An isoleucine on one strand of the target lies against an alanine and a glutamate of the starting binder, with other hydrophobic side chains beside it and polar loops nearby. The target is a putative beta-lactamase-inhibitor-like, PepSY-like protein from Flavobacteriaceae, possibly a single domain of it, and the binder is a helical minibinder of 89 residues. Every structure and binding effect here is computed rather than measured.

Target sequence: MKRRILMTVILAGILISCNYNDSPDVKTPSVVLNTFQREFPEAIDIRWEEFKDKYEVDFEYKNIDYSAIIARDGNLIKYKYEILSSQLPEAVNNTIKTNYDMRKIDDYEILKIGKITYYQIEIDGSLMDEKLIFNSTGDQNPQIKYFD

Starting binder: MTIEELKQKTNDVYQDNSAANARELLAAFKQMLAQLDKDDPSVQFLAELYEDIKARVAGFGPDGTIDDDLALLMYAVGNELTIVAKKQQ

A model of the two together, with the target as the first chain:
């Protein structure tokens, strides 16, 4: 008895839906999943959320915690990831040391908008944490919203 | 194009996403890029982003409003172009 099962066709859509749907309550469009897979190949611990016409994804990539926002049309709007304080530009470090207590810094992140680099800093406060964004020259950008 | 004019037009788009403001800023990007050292990798990088932004802005009529994601990208590029321009002075 010959048991040859002809595996004739693997549709890209089937593979995508099997690999990327770790959040059963979110239906993520194929163009968004394709962007995600292209930008962050082999990402793990993937969790999707939908808000309005955008998709936020939390994931681990190369052993670092990431978050990204991808538009419904597949445009990668922005992403962030954790860094060490030693990865901050000297100008950013100098501004922070001048104006804040370095011992209260809770989090250091890079924020990418398009391919432009910003630095996100979260500082412990007595009532609320302060959430700051700097460009590479140590100037604050209050018009850029903190990516939580 | 001066750095101060570029900063003003960048902030104008942030405050008002009108296609008219976006087109003013796009023209400022073009003029500033033409003034900078084209062998600088940062200038080459920003020139590629300029071409992408130009294509997206063209999709809005003169009385239109650009989407918030494009406005955010234009604001980020305007800020980065300002930094590069300051370094070359």
């Amino acid at each position: 008895m010959k048991r040859r099962i002809l595996m004739t066709v693997i549709l890209a859509g089937i593979l995508i839906s099997c690999n990327y749907n770790d959040s059963p309550d979110v239906k993520t469009p194929s163009v968004v999943l394709n962007t995600f897979q292209r930008e962050f190949p082999e990402a793990i611990d993937i969790r999707w959320e939908e808000f309005k016409d955008k998709y936020e994804v939390d994931f681990e990539y190369k052993n670092i915690d990431y978050s990204a926002i991808i538009a419904r049309d597949g445009n990668l709007i922005k992403y962030k990831y954790e860094i060490l304080s030693s990865q901050l530009p000297e100008a950013v470090n100098n501004t922070i040391k001048t104006n804040y207590d370095m011992r209260k810094i809770d989090d250091y992140e890079i924020l990418k908008i398009g391919k432009i680099t910003y630095y996100q800093i979260e500082i412990d406060g007595s009532l609320m944490d302060e959430k700051l964004i700097f460009n590479s020259t140590g100037d604050q950008n209050p018009q850029i919203k903190y990516f939580d | 194009m001066t750095i101060e004019e570029l900063k003003q037009k960048t902030n104008d788009v942030y405050q008002d996403n009108s296609a008219a403001n976006a087109r003013e800023l796009l023209a400022a990007f073009k003029q500033m890029l033409a003034q900078l050292d084209k062998d600088d990798p940062s200038v080459q990088f920003l020139a590629e982003l300029y071409e992408d932004i130009k294509a997206r802005v063209a999709g809005f009529g003169p009385d239109g409003t650009i989407d918030d994601d494009l406005a955010l990208l234009m604001y980020a590029v305007g800020n980065e172009l300002t930094i590069v321009a300051k370094k070359q002075q």

Helix 4 of the binder supplies most of the starting interface. Its Leu72, Ala76 and Glu80 cover a patch formed by target Ile113, Ile116 and Tyr118, while its Asp69 makes a salt bridge with target Lys54. Each candidate is built from the baseline, the best design so far, and compared with it.

The first candidate, Arg56Lys/Pro62Asp/Tyr75Val, set against the baseline, is predicted to be a far weaker binder. In the baseline, binder Tyr75 on helix 4 hydrogen-bonds to target Gln143 and rests against it and Ile144. Binder Arg56 on helix 3 only grazes target Asn75, and Pro62, in a binder loop, has no lasting contact. The candidate yields no reliable bound structure, and the loss cannot be assigned to any one edit.

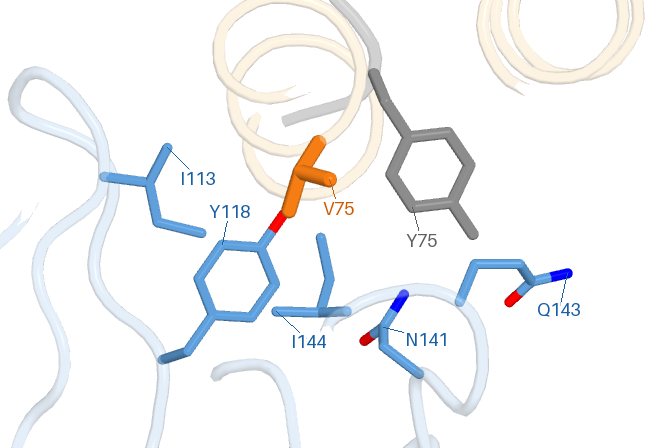
Tyr75Val is overlaid on the baseline pose, with the old side chain gray, the new one orange, and target Ile113, Tyr118, Asn141, Gln143 and Ile144 blue. Dashes in these pictures mark polar contacts in a single prediction; the description keeps to bonds found in a majority of the models.

Once Ala76Gly is made, the modelled interaction is severely undermined. The methyl group of binder Ala76 nestles among target Ile113, Ile116 and Tyr118, and without it the binder cannot be placed with confidence. Glycine probably leaves a gap in this hydrophobic patch, and its flexibility may also destabilize helix 4.

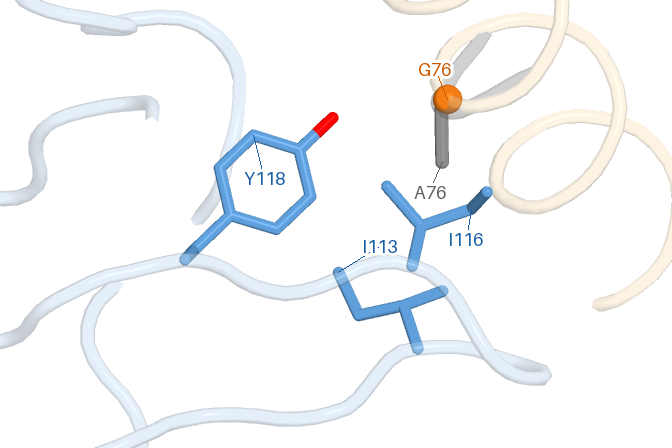
Ala76Gly is overlaid on the baseline pose beside target Ile113, Ile116 and Tyr118.

The Leu49Met candidate is expected to bind more avidly than the baseline. On binder helix 3, Leu49 only brushes target Ile116, whereas methionine lies against Gly114, Lys115 and Ile116. Its longer, unbranched side chain may follow this target loop more easily in the present setting. The edit is carried forward.

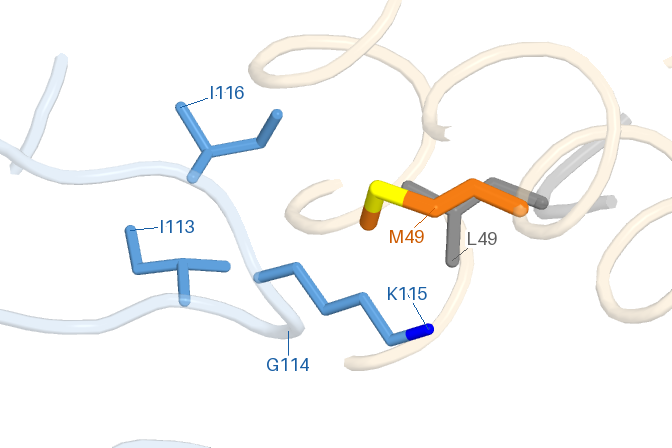
Leu49Met is shown with target Ile113, Gly114, Lys115 and Ile116.

With Phe45Tyr in place, the binder is predicted to hold the target more tightly. Binder Phe45, also on helix 3, touches target Lys115 and Ile116, while tyrosine keeps only Lys115. A hydroxyl may suit the surroundings of a charged loop residue, but the contacts do not explain the gain. This candidate becomes the baseline.

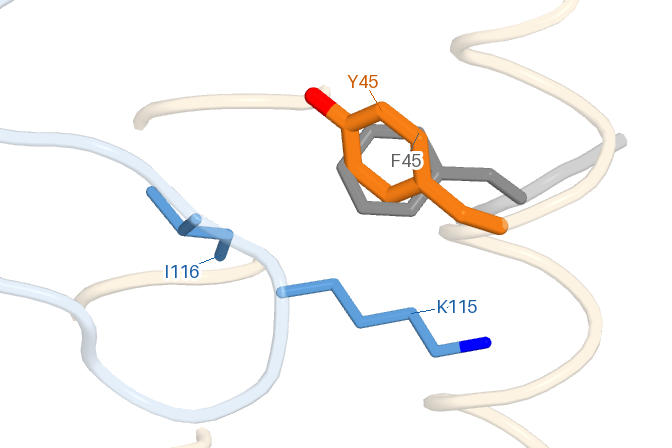
Phe45Tyr is shown beside target Lys115 and Ile116.

Checked in silico, Leu73Phe looks like a wash. On binder helix 4, leucine meets target Ile113, whereas phenylalanine meets Gly114, Lys115 and Ile116, and the binder shifts. Binder Tyr45 trades its packing on target Lys115 for a hydrogen bond to that residue's backbone and contact with Ile116, and binder Asp52 reaches Lys115. Meanwhile, binder Glu48 loses its salt bridge to Lys115, and binder Tyr14 stops packing against target Gln143. The gains and losses plausibly cancel, and Leu73 stays.

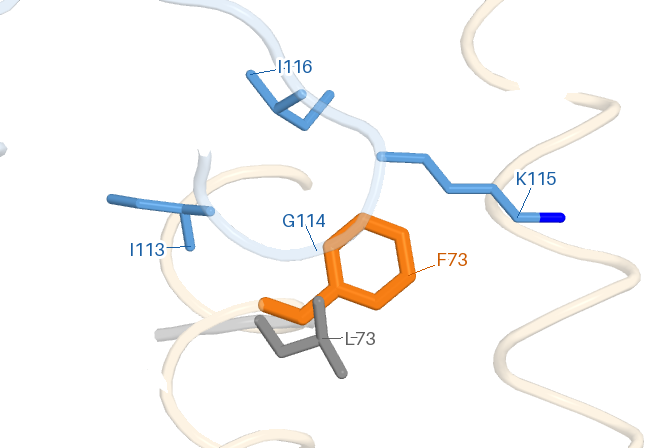
Leu73Phe is shown with target Ile113, Gly114, Lys115 and Ile116.

Set against the baseline, Met49Tyr/Leu73His/Glu80Met is computed to be a much weaker binder. The three original binder residues together cover the target from Ile113 to Ile116, and no trustworthy complex emerges after their replacement. Two new rings might crowd that stretch, or the glutamate might be missed, but this candidate cannot separate those possibilities.

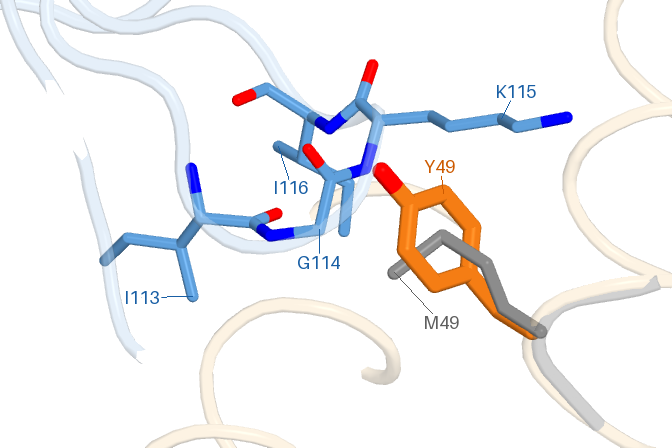
Met49Tyr is overlaid on the baseline pose near target Ile113, Gly114, Lys115 and Ile116.

Once Tyr45Ile/Tyr75Ala/Thr82Val is made, the predicted interaction is strengthened. Binder Ile45 keeps the contact with target Lys115, and position 82 on helix 4 has no persistent contact either way. Binder Ala75 still touches target Gln143 but gives up the tyrosine's hydrogen bond and its contact with Ile144. New hydrogen bonds join binder Asn79 to target Gln143 and binder Tyr14 to target Lys145. Removing the ring at position 75 may let these partners approach, although no single edit can take the credit. All three enter the baseline.

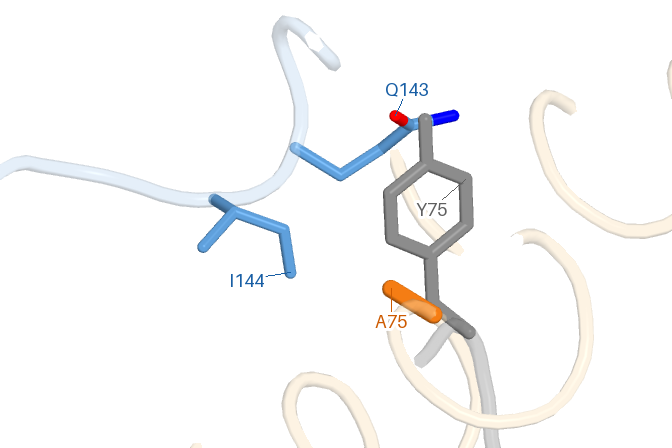
Tyr75Ala is shown beside target Gln143 and Ile144.

The Leu73Tyr candidate is expected to bind about as well as the baseline. Binder Leu73 now only skims target Ile113 and Gly114, and tyrosine does the same. The larger ring seems to find nothing more to grip, so leucine is retained.

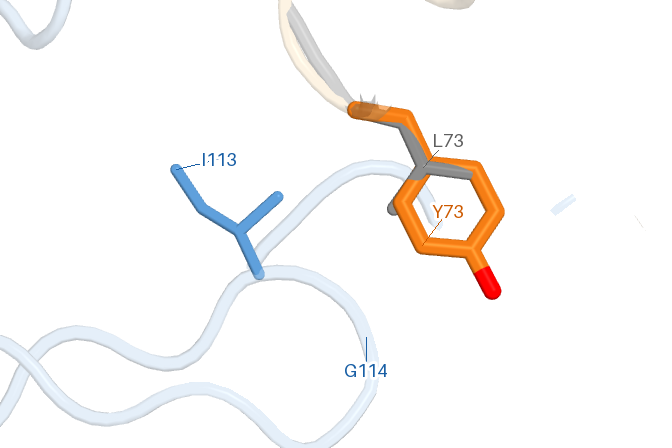
Leu73Tyr is shown beside target Ile113 and Gly114.

With Val77Phe in place, the binder is predicted to bind much as before. Binder Val77 on helix 4 sits against target Ile116, which phenylalanine hardly reaches. Binder Met49 also loses target Gly114, and binder Ala76 loses target Tyr118. The extra bulk appears to be tolerated without improving the fit, and the edit is left behind.

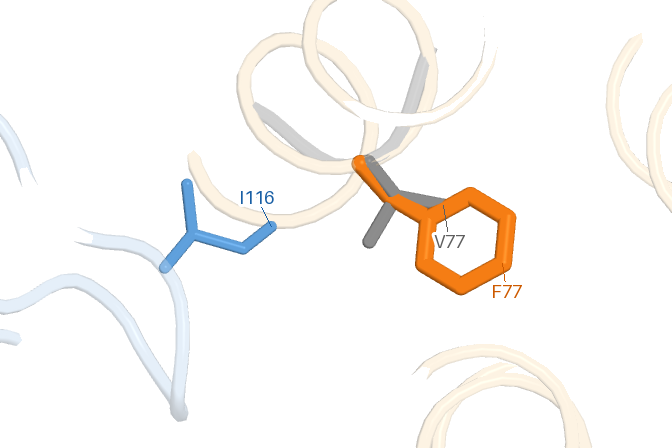
Val77Phe is shown next to target Ile116.

Tested computationally, the reversion Met49Leu looks like an even trade. Both binder side chains now contact target Gly114 and Ile116. Methionine stays, but its earlier advantage seems to have depended on surroundings that have since changed. An edit's value need not hold from one baseline to the next.

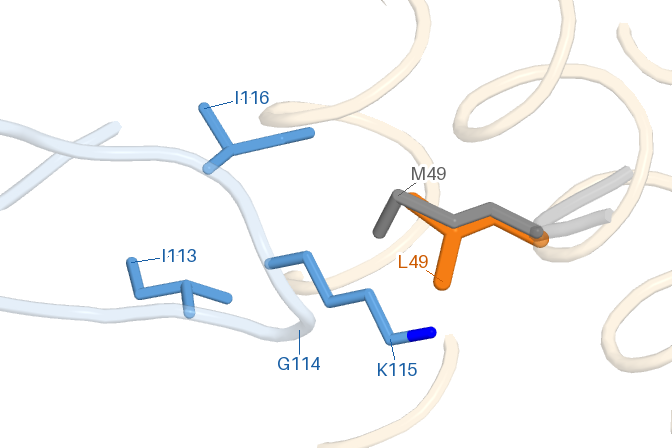
Met49Leu is shown with target Ile113, Gly114, Lys115 and Ile116.

The Glu80Asp candidate, compared with the baseline, is predicted to be a far weaker binder. Binder Glu80 leans on target Ile116, presumably through the nonpolar stem of its side chain. Aspartate keeps the charge, yet gives no dependable bound arrangement. It is one methylene shorter and less favorable in a helix, and either difference could matter.

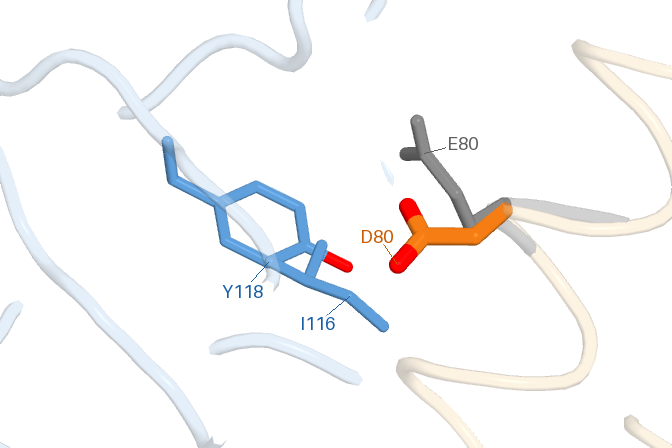
Glu80Asp is overlaid on the baseline pose beside target Ile116 and Tyr118.

Once Glu80Ser is made, the modelled interaction is undermined. Serine still touches target Ile116, but binder Val77 no longer does. Serine is shorter than aspartate yet costs less, so length alone cannot explain both results. Glutamate may work by covering the isoleucine while holding its charge farther away than aspartate can. Glu80 is kept.

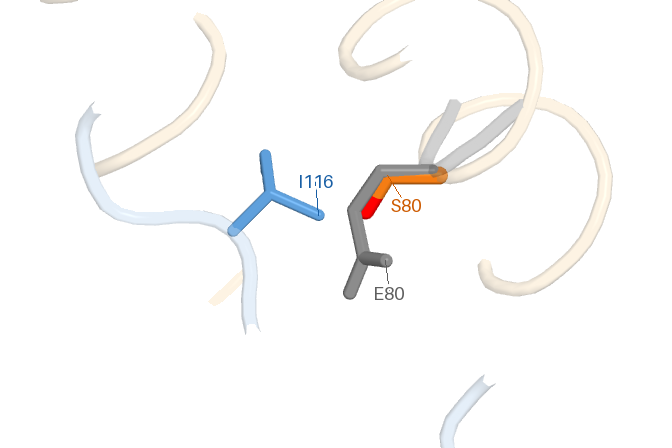
Glu80Ser is shown next to target Ile116.

The Asn11Ser/Arg56His/Leu72Thr candidate is expected to bind less avidly than the baseline. Binder position 11 on helix 1 loses its faint contact with target Gln143, and position 56 still grazes target Asn75. Where binder Leu72 presses on target Ile113, threonine only brushes Ile113, Gln143 and Ile144. Binder Ala76 also loses Ile113, and the hydrogen bonds from binder Tyr14 to target Lys145 and binder Asn79 to target Gln143 disappear. The smaller, more polar threonine is a plausible cause, though it is not tested alone.

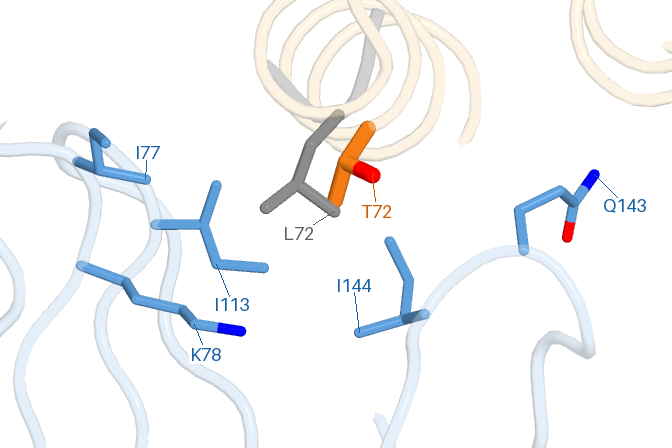
Leu72Thr is shown with target Ile77, Lys78, Ile113, Gln143 and Ile144.

With Tyr14Val/Asp69Glu/Glu80Ser in place, the binder is predicted to hold the target far more loosely. In the baseline, binder Tyr14 on helix 1 lies against target Pro142 and Gln143 and hydrogen-bonds to the Pro142 backbone and to Lys145. Binder Asp69 pairs with target Lys54 and touches Ile77. The candidate has no convincing bound structure. Valine's side chain cannot form hydrogen bonds, and glutamate may misalign the salt bridge. Because Glu80Ser alone costs less, one or both of these edits probably add to the loss.

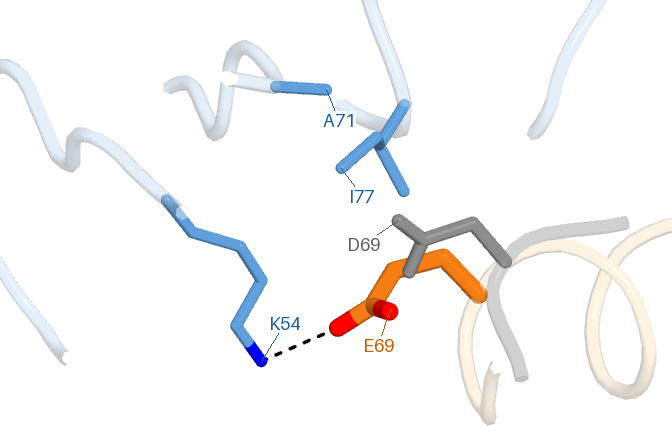
Asp69Glu is shown with target Lys54, Ala71 and Ile77.

Checked in silico, Arg56Lys alone looks neutral. The binder's lysine hydrogen-bonds to target Asn75, which arginine only grazes, but such a bond may do little more than replace one to water. Arg56 stays. The result suggests that this edit is not the main problem in the first candidate, although the baseline differs.

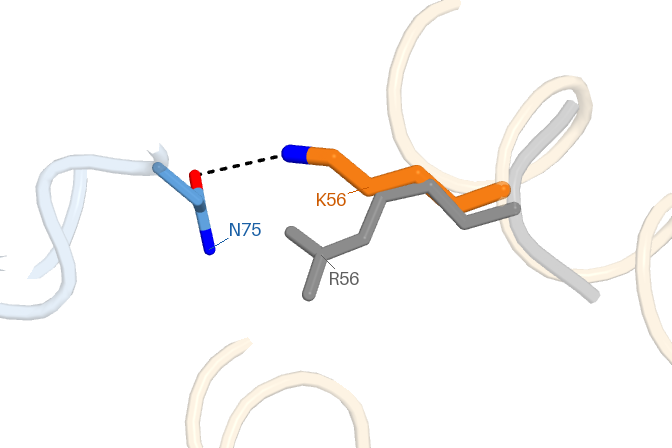
Arg56Lys is shown next to target Asn75.

Set against the baseline, Asn11Ala is computed to be an equivalent binder. Both binder side chains make only glancing contact with target Gln143, so the amide appears to contribute little, and the baseline is unchanged. This tolerance also adds to the suspicion on Leu72Thr in the earlier triple edit.

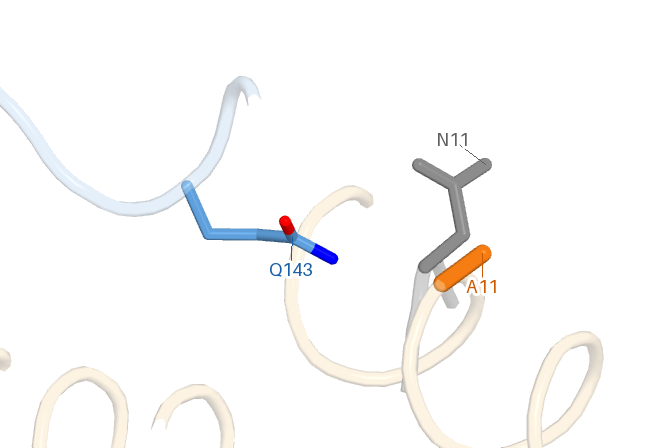
Asn11Ala is shown next to target Gln143.

Once Leu72Tyr/Ala75Leu/Ile83Lys is made, the predicted interaction is greatly weakened. Binder Tyr72 keeps target Ile113, adds Ile144 and hydrogen-bonds to the Lys145 backbone, while binder Leu75 only skims Gln143 and Ile144. On helix 4, binder Lys83 keeps the isoleucine's contact with target Thr137, loses Asn135 and hydrogen-bonds to Ser136. Binder Asn79 gains a hydrogen bond to target Asn141, but binder Tyr14 loses its bond to Lys145 and binder Ala76 loses target Tyr118. The larger side chains may prop helix 4 away from its close fit, at a cost the new hydrogen bonds do not repay.

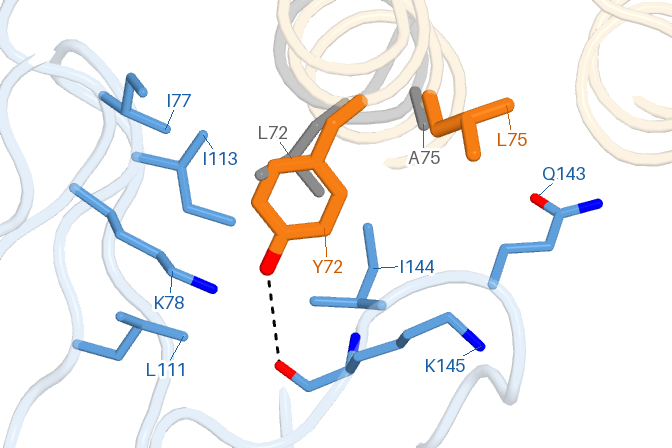
Leu72Tyr and Ala75Leu are shown with target Ile77, Lys78, Leu111, Ile113, Gln143, Ile144 and Lys145.

The best design overall is the baseline established by Tyr45Ile/Tyr75Ala/Thr82Val, which differs from the start by Phe45Ile/Leu49Met/Tyr75Ala/Thr82Val. It is predicted to bind far better than the starting binder, and its interface is modelled with confidence.

Final binder: MTIEELKQKTNDVYQDNSAANARELLAAFKQMLAQLDKDDPSVQILAEMYEDIKARVAGFGPDGTIDDDLALLMAAVGNELVIVAKKQQ

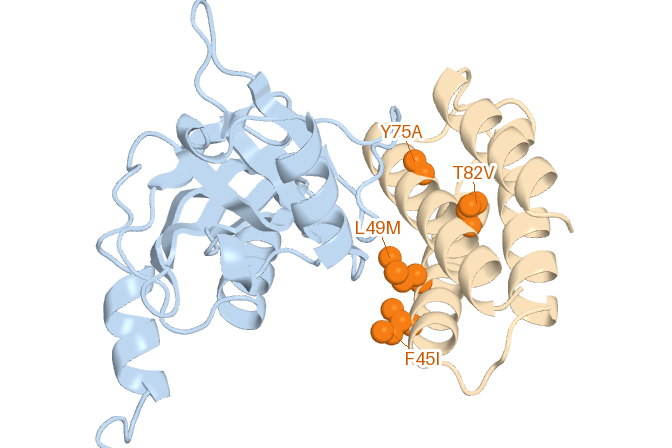
The final complex is shown with the target pale blue, the binder pale orange, and the side chains that differ from the start as orange spheres.

The predictions favor a helix seated closely on target Ile113, Ile116 and Tyr118. The clearest evidence supports alanine at binder position 76 and glutamate at 80, accompanied in the model by hydrophobic Leu72 and Val77. From binder helix 3, methionine or leucine at 49 covers target Gly114 and Ile116, while Ile45 rests on target Lys115 and Glu48 pairs with its charge.

Around this patch, the favored design has binder Tyr14 and Asn79 hydrogen-bonding to the target loop from Pro142 to Lys145, with a small alanine at binder position 75. It also keeps binder Asp69 paired with target Lys54 and binder Ile83 against target Asn135 and Thr137. These preferences are less certain, since they rest on contacts and combined edits.

The predictions argue against glycine at binder position 76, aspartate or serine at 80, and enlarging 72, 75 and 83 together. They show no clear reward for aromatic rings at 73 or 77, or for an extra hydrogen bond from 56. Preserve the close hydrophobic fit first, and add polar contacts where they leave it intact.